Student: Which surface of the target does this nanobody cover? The target is a bacterial HTH cro/C1-type domain-containing protein: MLNRVKLFRIEKNLSQKKLAELVGVTRQTIGLIEKGQYNPTLHLCLQICYQLDKTLDQVFWIDQSEARKVEKS

The starting nanobody is: QVQLVESGGGLVQPGGSLRLSCVASGFTDSDDSDYVMGWFRQAPGKEREGLSRIIEAGGSYTSYSDSVKGRFTISRDNAKNTVYLQMNSLKPEDTAVYYCARIDVPADDDEDYYYWGQGTQVTVSS

Structure prediction before any mutation:
Amino acid sequence: MLNRVKLFRIEKNLSQKKLAELVGVTRQTIGLIEKGQYNPTLHLCLQICYQLDKTLDQVFWIDQSEARKVEKS
Amino acid sequence: QVQLVESGGGLVQPGGSLRLSCVASGFTDSDDSDYVMGWFRQAPGKEREGLSRIIEAGGSYTSYSDSVKGRFTISRDNAKNTVYLQMNSLKPEDTAVYYCARIDVPADDDEDYYYWGQGTQVTVSS
């Protein structure tokens, strides 16, 4: 899932490690989220947005074409 | 040796404009290099104040302090490794030493790292 987590994290001078600690996940999970290689739960998305002082659509907006794709597990 | 060199400071009348430049050299960056370029200033007897930041993360993103928003514009020329601060509508309270900074944000460290230029004096006086 494409997102702007990396942009807004760096804007606040937050390391991946520090953001992970604040939202209760591993640094590796934050790295995967930033690369678009992990689809966070809505709860985790909101926690990240709160820490970044942003809204969901500022951080986690995806194109309509991306939203129509079938997610594989 | 990493280095940041500011230029473009000087004396200007109130309401005037100046353009500061910051040339970065010696930094070795990779895809894992998370960093911010920014401008700070320090007036005599005051704490150093952050003014503006610019980030390259899939696009160019900028932010400004309330004290300079609408009057100052940060920009970057990646080909020249140079960051600029365009300062318009200058006021006497803008008189300060202006510093370019690079702020590295290592992925697996709790602390960021600052690199500072030597500063350039800006004086706004009639």
């Amino acid at each position: 899932m494409l997102n702007r987590v990396k942009l807004f994290r760096i804007e606040k001078n937050l390391s991946q490690k520090k953001l992970a600690e604040l939202v209760g996940v591993t640094r590796q999970t934050i790295g995967l989220i930033e690369k678009g290689q992990y689809n966070p739960t809505l709860h985790l998305c909101l926690q990240i947005c709160y820490q970044l002082d942003k809204t969901l659509d500022q951080v986690f907006w995806i194109d309509q074409s991306e939203a129509r794709k079938v997610e594989k597990s | 040796q990493v280095q940041l060199v500011e230029s473009g400071g000087g004396l200007v009348q109130p309401g005037g404009s100046l353009r500061l430049s910051c040339v970065a050299s010696g930094f070795t960056d990779s895809d894992d290099s998370d960093y911010v370029m920014g401008w700070f200033r320090q007036a005599p007897g005051k704490e150093r104040e952050g003014l503006s930041r610019i980030i390259e993360a899939g696009g160019s993103y900028t932010s400004y302090s309330d004290s300079v928003k609408g009057r100052f514009t940060i920009s970057r020329d990646n080909a020249k490794n140079t960051v600029y601060l365009q300062m318009n509508s200058l006021k006497p309270e803008d008189t300060a030493v202006y510093y370019c900074a690079r702020i590295d944000v290592p992925a697996d460290d709790d602390e960021d790292y600052y690199y500072w230029g030597q500063g350039t004096q800006v004086t706004v006086s009639s």

Tutor: It covers a helical surface and a connecting loop, roughly K6 to E21, along with R27. Numbering runs sequentially along each chain, with no antibody scheme. Residues we name below 30 are the target's, and the rest are the binder's. All structures and outcomes here are computed, and only experiments could confirm them.

Student: The first trial makes A107G and D110E in CDR3. What do the original residues touch, and what happens?

Tutor: Their partners are unknown, because the start cannot be placed reliably on the target. The pair is predicted to be harmful. The variant's placement is also uncertain, so contacts offer no explanation.

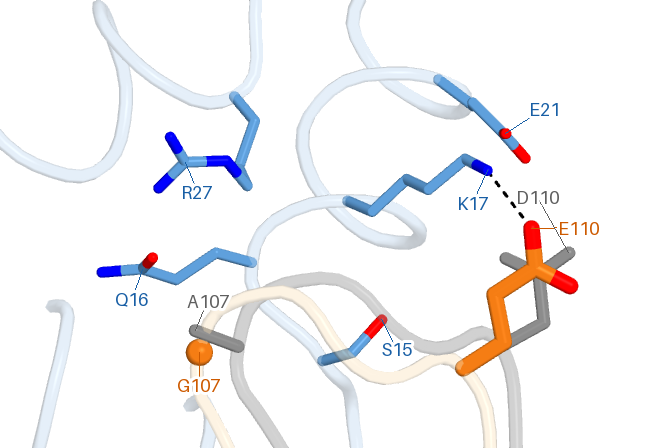
A107G and D110E near target S15, Q16, K17, E21 and R27, with old side chains gray, new ones orange and target residues blue. Dashes in these pictures mark polar contacts in a single prediction; the text follows the consensus of the predictions, so the two can differ.

Student: What about R53D in CDR2 with A107Y?

Tutor: Again there are no trustworthy starting contacts. This combination is also predicted to be harmful, and it yields no dependable structure. Position 53 reverses its charge while 107 gains bulk, and I cannot separate those effects.

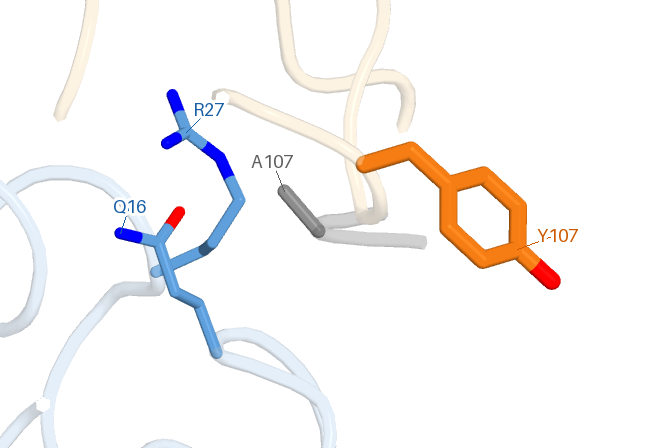
A107Y beside target Q16 and R27.

Student: And D109E, which lengthens an acidic CDR3 side chain whose partners are unknown?

Tutor: That is predicted to be helpful, and it becomes the baseline, the best design so far. The binder now has a credible pose, with the backbone of E109 hydrogen bonding to target S15. A backbone bond does not explain why the longer side chain is preferred.

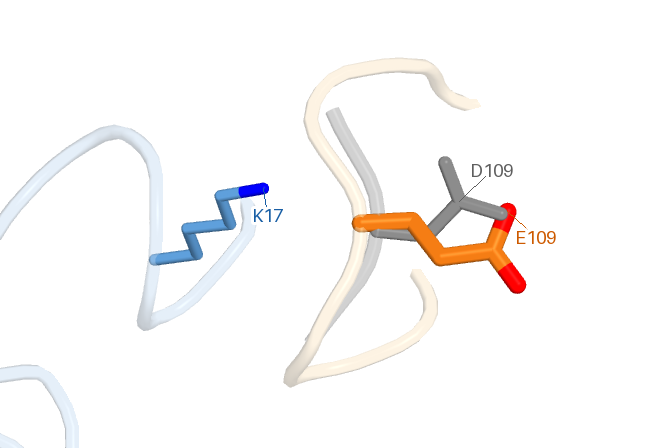
D109E beside target K17.

Student: On that baseline, what do D110N and D112L do?

Tutor: D110 rests against target K17 and forms a salt bridge with it, but lies near the similarly charged E21. D112 touches target N13 and hydrogen bonds to it. Replacing both is predicted to be harmless, with no real gain, so the baseline stays. N110 hydrogen bonds to S15 and contacts K18, while L112 still touches N13 and binder V105 no longer does. The new contacts and relief of repulsion may offset the lost bonds.

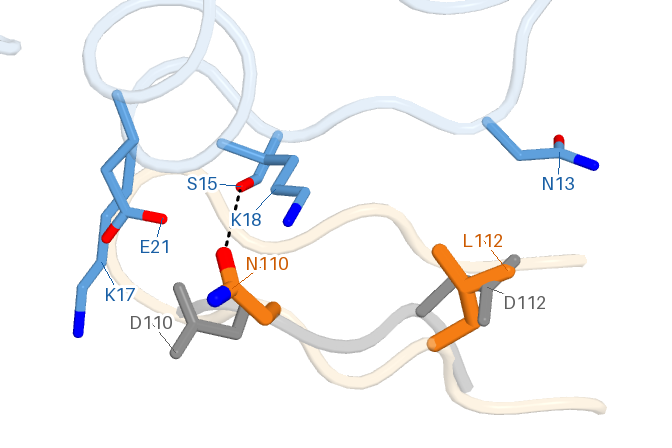
D110N and D112L with target N13, S15, K17, K18 and E21.

Student: How does A107G fare by itself?

Tutor: A107 lies against target Q16, and its backbone hydrogen bonds to the backbones of Q16 and K17. Removing its methyl group is predicted to be very harmful. No reliable pose remains. Glycine probably makes the loop too flexible to keep those backbone bonds aligned.

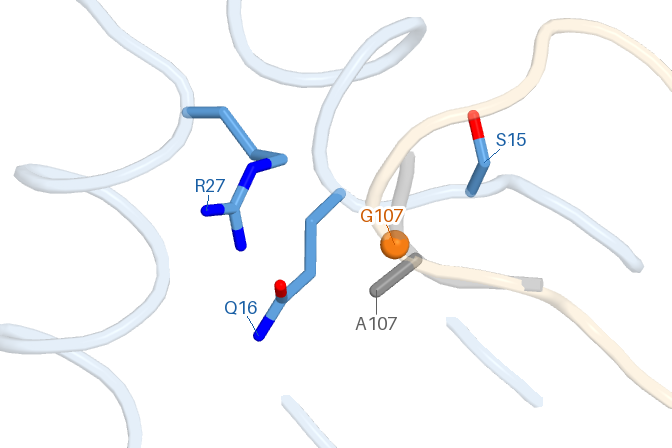
A107G near target S15, Q16 and R27.

Student: Next door is P106T. What does that proline touch?

Tutor: It only grazes target S15. The mutation is predicted to be strongly harmful, leaving the binder's position uncertain. Proline restricts backbone rotation, so its likely job is to shape CDR3, which a residue can do with little direct contact.

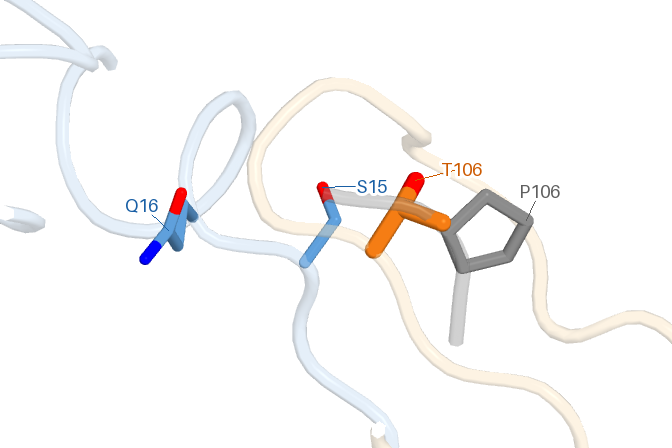
P106T laid onto the baseline pose, near target S15 and Q16.

Student: What if P106S comes with A57F in CDR2?

Tutor: A57 sits against target L7, and P106 skims S15. Together the mutations are predicted to be very harmful, and there is no convincing complex. Losing the proline could be enough, judging from P106T, though the large phenylalanine might also crowd the helix.

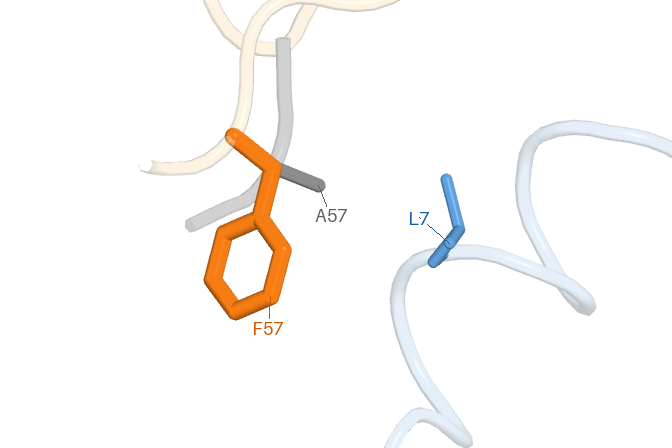
A57F laid onto the baseline pose, beside target L7.

Student: How about Y35T in CDR1 with I103K in CDR3?

Tutor: Both old contacts are marginal, Y35 with target I10 and I103 with target N13. The prediction is a large harmful effect, with no reliable placement. These residues may support the binder's own loops, but the contacts do not identify a cause.

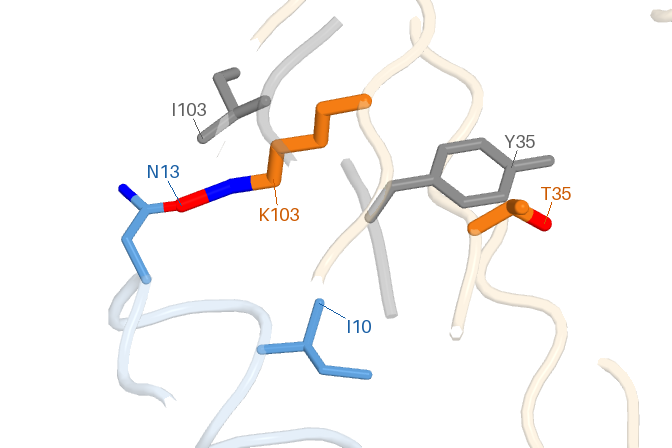
I103K and Y35T with target I10 and N13.

Student: And I103T with E109D?

Tutor: I103 brushes target N13, and E109 has its backbone bond to S15. This pair is predicted to be very harmful, and the pose becomes uncertain. That fits the earlier preference for glutamate at 109, although the threonine may contribute.

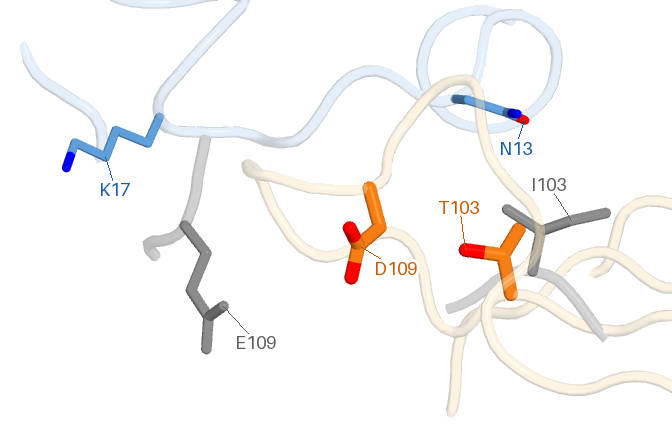
E109D and I103T laid onto the baseline pose, near target N13 and K17.

Student: What happens with V105I and D112P, both in CDR3?

Tutor: V105 lies along the target's loop at N13, L14 and S15, while D112 contacts N13 and hydrogen bonds to it. The pair is predicted to be very helpful, and both mutations join E109 in the baseline. I105 keeps the loop contacts and also reaches I10. P112 hardly meets N13, and binder D110 loses its packing against K17. Isoleucine may bury more nonpolar surface while proline steadies CDR3, but neither is tested alone.

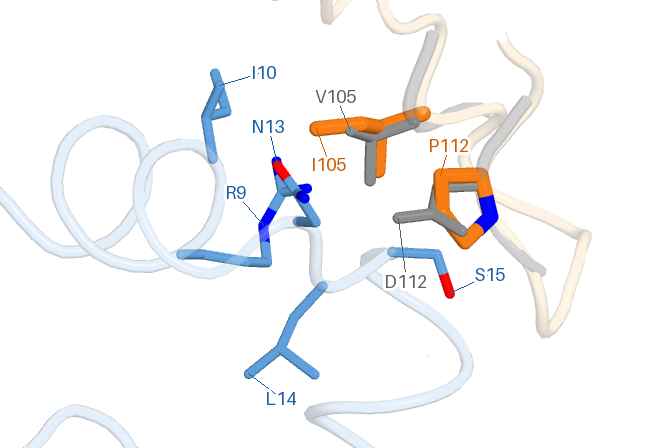
V105I and D112P with target R9, I10, N13, L14 and S15.

Student: Then come Y61K in CDR2 and A107L. What is there beforehand?

Tutor: Y61 covers target L7, F8 and E11 and hydrogen bonds to E11. A107 touches Q16 and pairs with the backbone of K17. These mutations are predicted to be harmful. K61 makes a salt bridge with E11 but loses F8, and binder V36 and A57 lose I10 and L7, respectively. L107 still touches Q16 and has backbone bonds to Q16 and K17. An exposed salt bridge may be poor compensation for the lost packing.

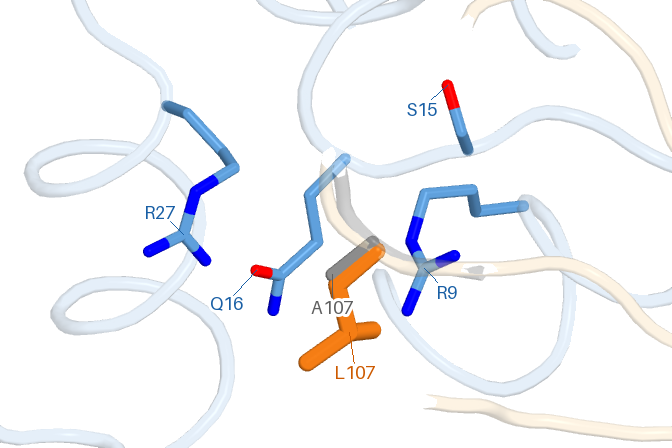
A107L among target R9, S15, Q16 and R27.

Student: What do Y35I and A57V do together?

Tutor: Y35 just reaches target I10, and A57 rests on L7. The combination is predicted to be helpful, and both are carried forward. I35 has no persistent target contact, and V57 lies against K6. Binder R53 gains packing with E11, and I103 with N13, while V36 loses I10, I55 loses L7 and I105 loses L14. The benefit may come from a shift in the overall fit, and I cannot assign it to either mutation.

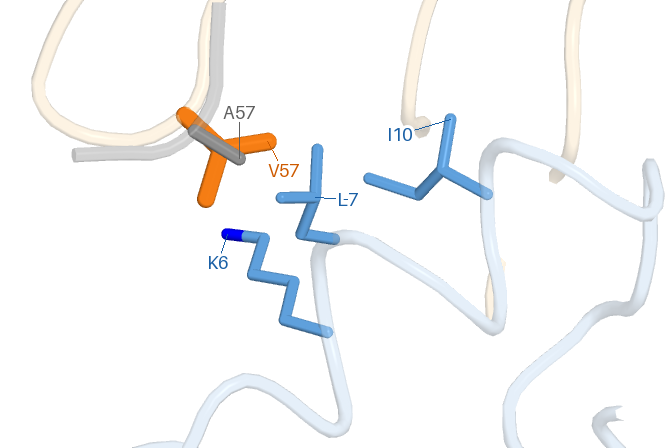
A57V near target K6, L7 and I10.

Student: What about R53L with D108K in CDR3?

Tutor: R53 hydrogen bonds to target N13 and the backbones of I10 and E11, and it leans on E11. D108 lies against R27 in a salt bridge. Changing both is predicted to be harmful. L53 scarcely reaches E11 and K108 puts a positive charge against R27, although binder I55 regains L7. Lost hydrogen bonds and charge repulsion are both plausible causes.

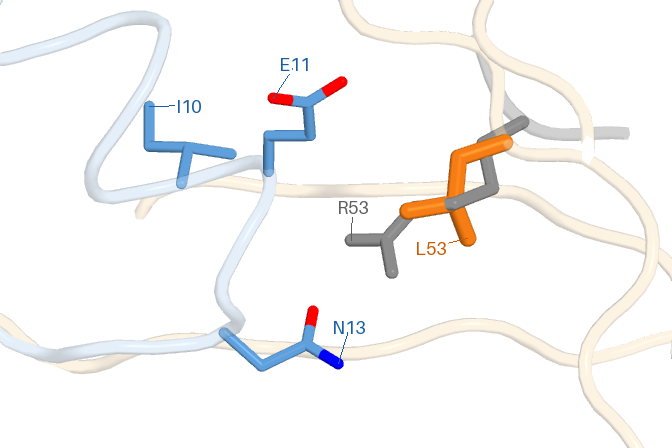
R53L with target I10, E11 and N13.

Student: And I105V with E109S?

Tutor: I105 now contacts target I10, N13 and S15, and E109 bonds to S15 through its backbone. The result is predicted to be strongly harmful. S109 keeps that bond, while V105 touches N13, L14 and S15 but misses I10. Binder V36, I55 and Y61 gain helix contacts, but R53 loses its packing on E11, and the salt bridges from D34 to R9 and D108 to R27 disappear. One or both shorter side chains may let the binder settle differently, at the cost of those charge pairs.

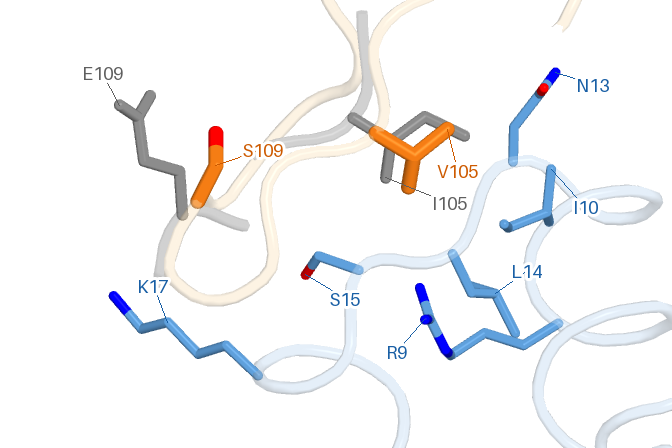
I105V and E109S with target R9, I10, N13, L14, S15 and K17.

Student: How does Y61R fare with D110G?

Tutor: In this baseline Y61 rests on target L7 and E11. D110 touches K17 and forms a salt bridge with it, still near E21. The pair is predicted to be very harmful, with no dependable pose. As with lysine, arginine may be a poor substitute for the ring at 61, and glycine could loosen CDR3. The lost salt bridge is a weaker explanation, since the D110N variant does without it.

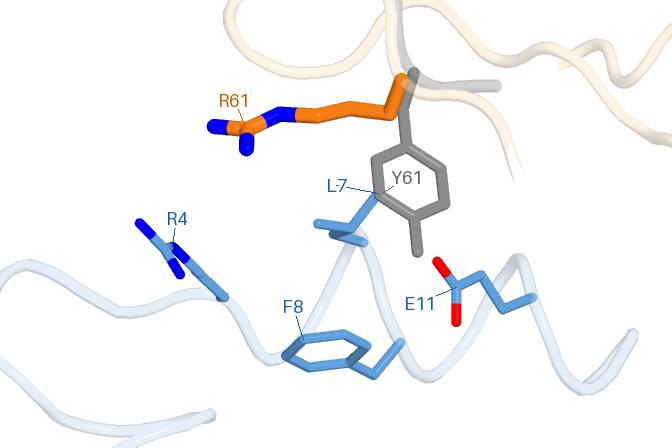
Y61R near target R4, L7, F8 and E11.

Student: What follows from I105W and P112Y?

Tutor: I105 fits against target I10, N13 and S15, while P112 only brushes N13. Introducing these aromatics is predicted to be highly harmful, and the binder can no longer be placed with confidence. Tryptophan may be too large for the space, and tyrosine may remove a useful backbone constraint.

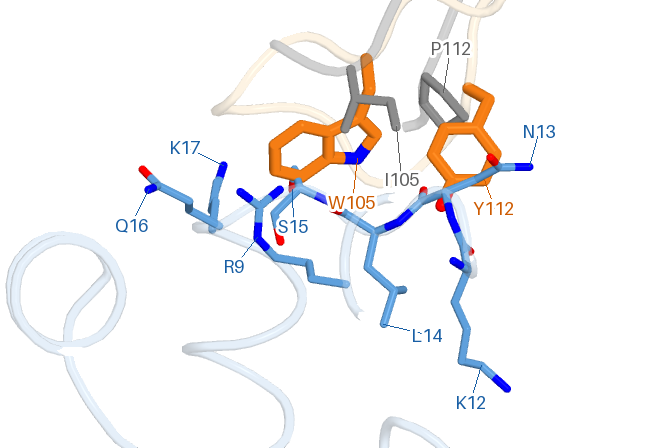
I105W and P112Y laid onto the baseline pose, near target R9 and K12 through K17.

Student: What does A107Y do alone?

Tutor: A107 has its contact with target Q16 and its backbone bond to K17. Tyrosine is predicted to be harmless but no improvement, so alanine stays. Y107 touches Q16 and bonds to the backbones of Q16 and K17. Backbone geometry seems to matter more here than size. That casts suspicion on R53D and Y61K in the earlier pairs, though their baselines differ.

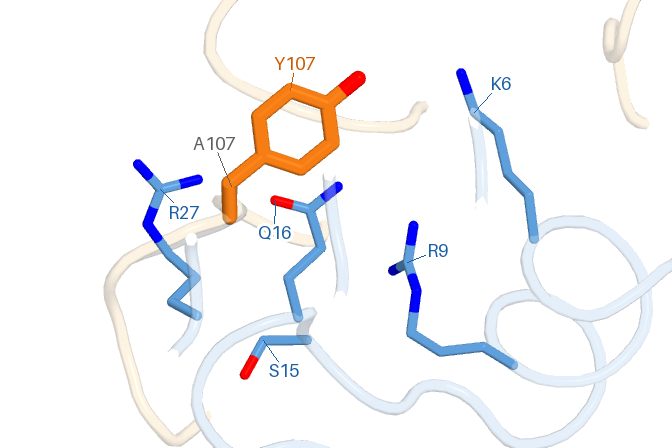
A107Y among target K6, R9, S15, Q16 and R27.

Student: And D34Q in CDR1 with Y114S in CDR3?

Tutor: D34 forms salt bridges with target K6 and R9 and touches I10, while Y114 hydrogen bonds to N13. A large harmful effect is predicted. Q34 contacts K6 and I10 without the salt bridges, and S114 has no lasting target contact, though binder A107 gains a backbone bond to Q16. Neutralizing the acid, losing tyrosine's reach, or both could be responsible.

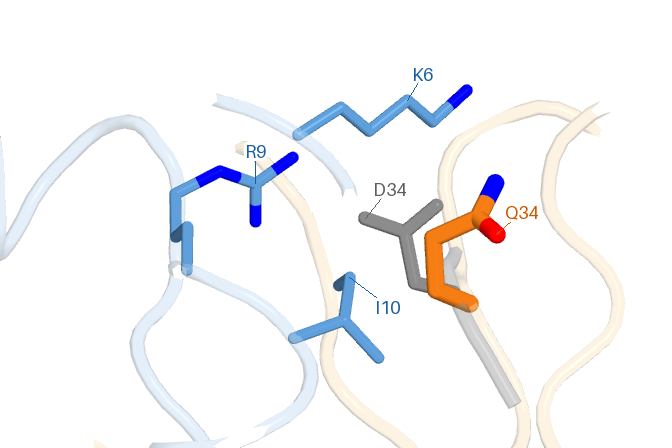
D34Q with target K6, R9 and I10.

Student: Which design comes out best overall?

Tutor: The one carrying Y35I, A57V, V105I, D109E and D112P. It is predicted to be far better than the start, with moderate confidence in its interface. Its sequence is: QVQLVESGGGLVQPGGSLRLSCVASGFTDSDDSDIVMGWFRQAPGKEREGLSRIIEVGGSYTSYSDSVKGRFTISRDNAKNTVYLQMNSLKPEDTAVYYCARIDIPADEDEPYYYWGQGTQVTVSS

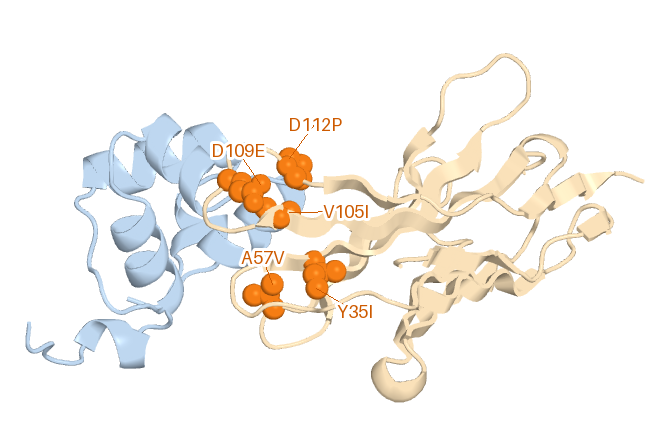
The whole final complex, with the target pale blue, the binder pale orange and side chains that differ from the start as orange spheres.

Student: So what does this target want from a binder?

Tutor: The predictions favor acids facing its positive charges, with D34 at K6 and R9 and D108 at R27. D110, between target K17 and E21, looks more replaceable. They also favor R53 and Y114 for hydrogen bonds around N13, an aromatic Y61 over L7 and E11, and medium-sized nonpolar residues at 55, 57, 103 and 105 along the helix and loop. Much of that evidence comes from paired mutations, and for I55 from contacts alone.

In CDR3 they favor P106, E109 and, alongside I105, P112, with the backbone at 107 paired to target K17. They argue against glycine at 107 or replacing P106 and, less certainly, against a positive charge at 61 or 108, a polar residue at 103, or a bulky aromatic at 105.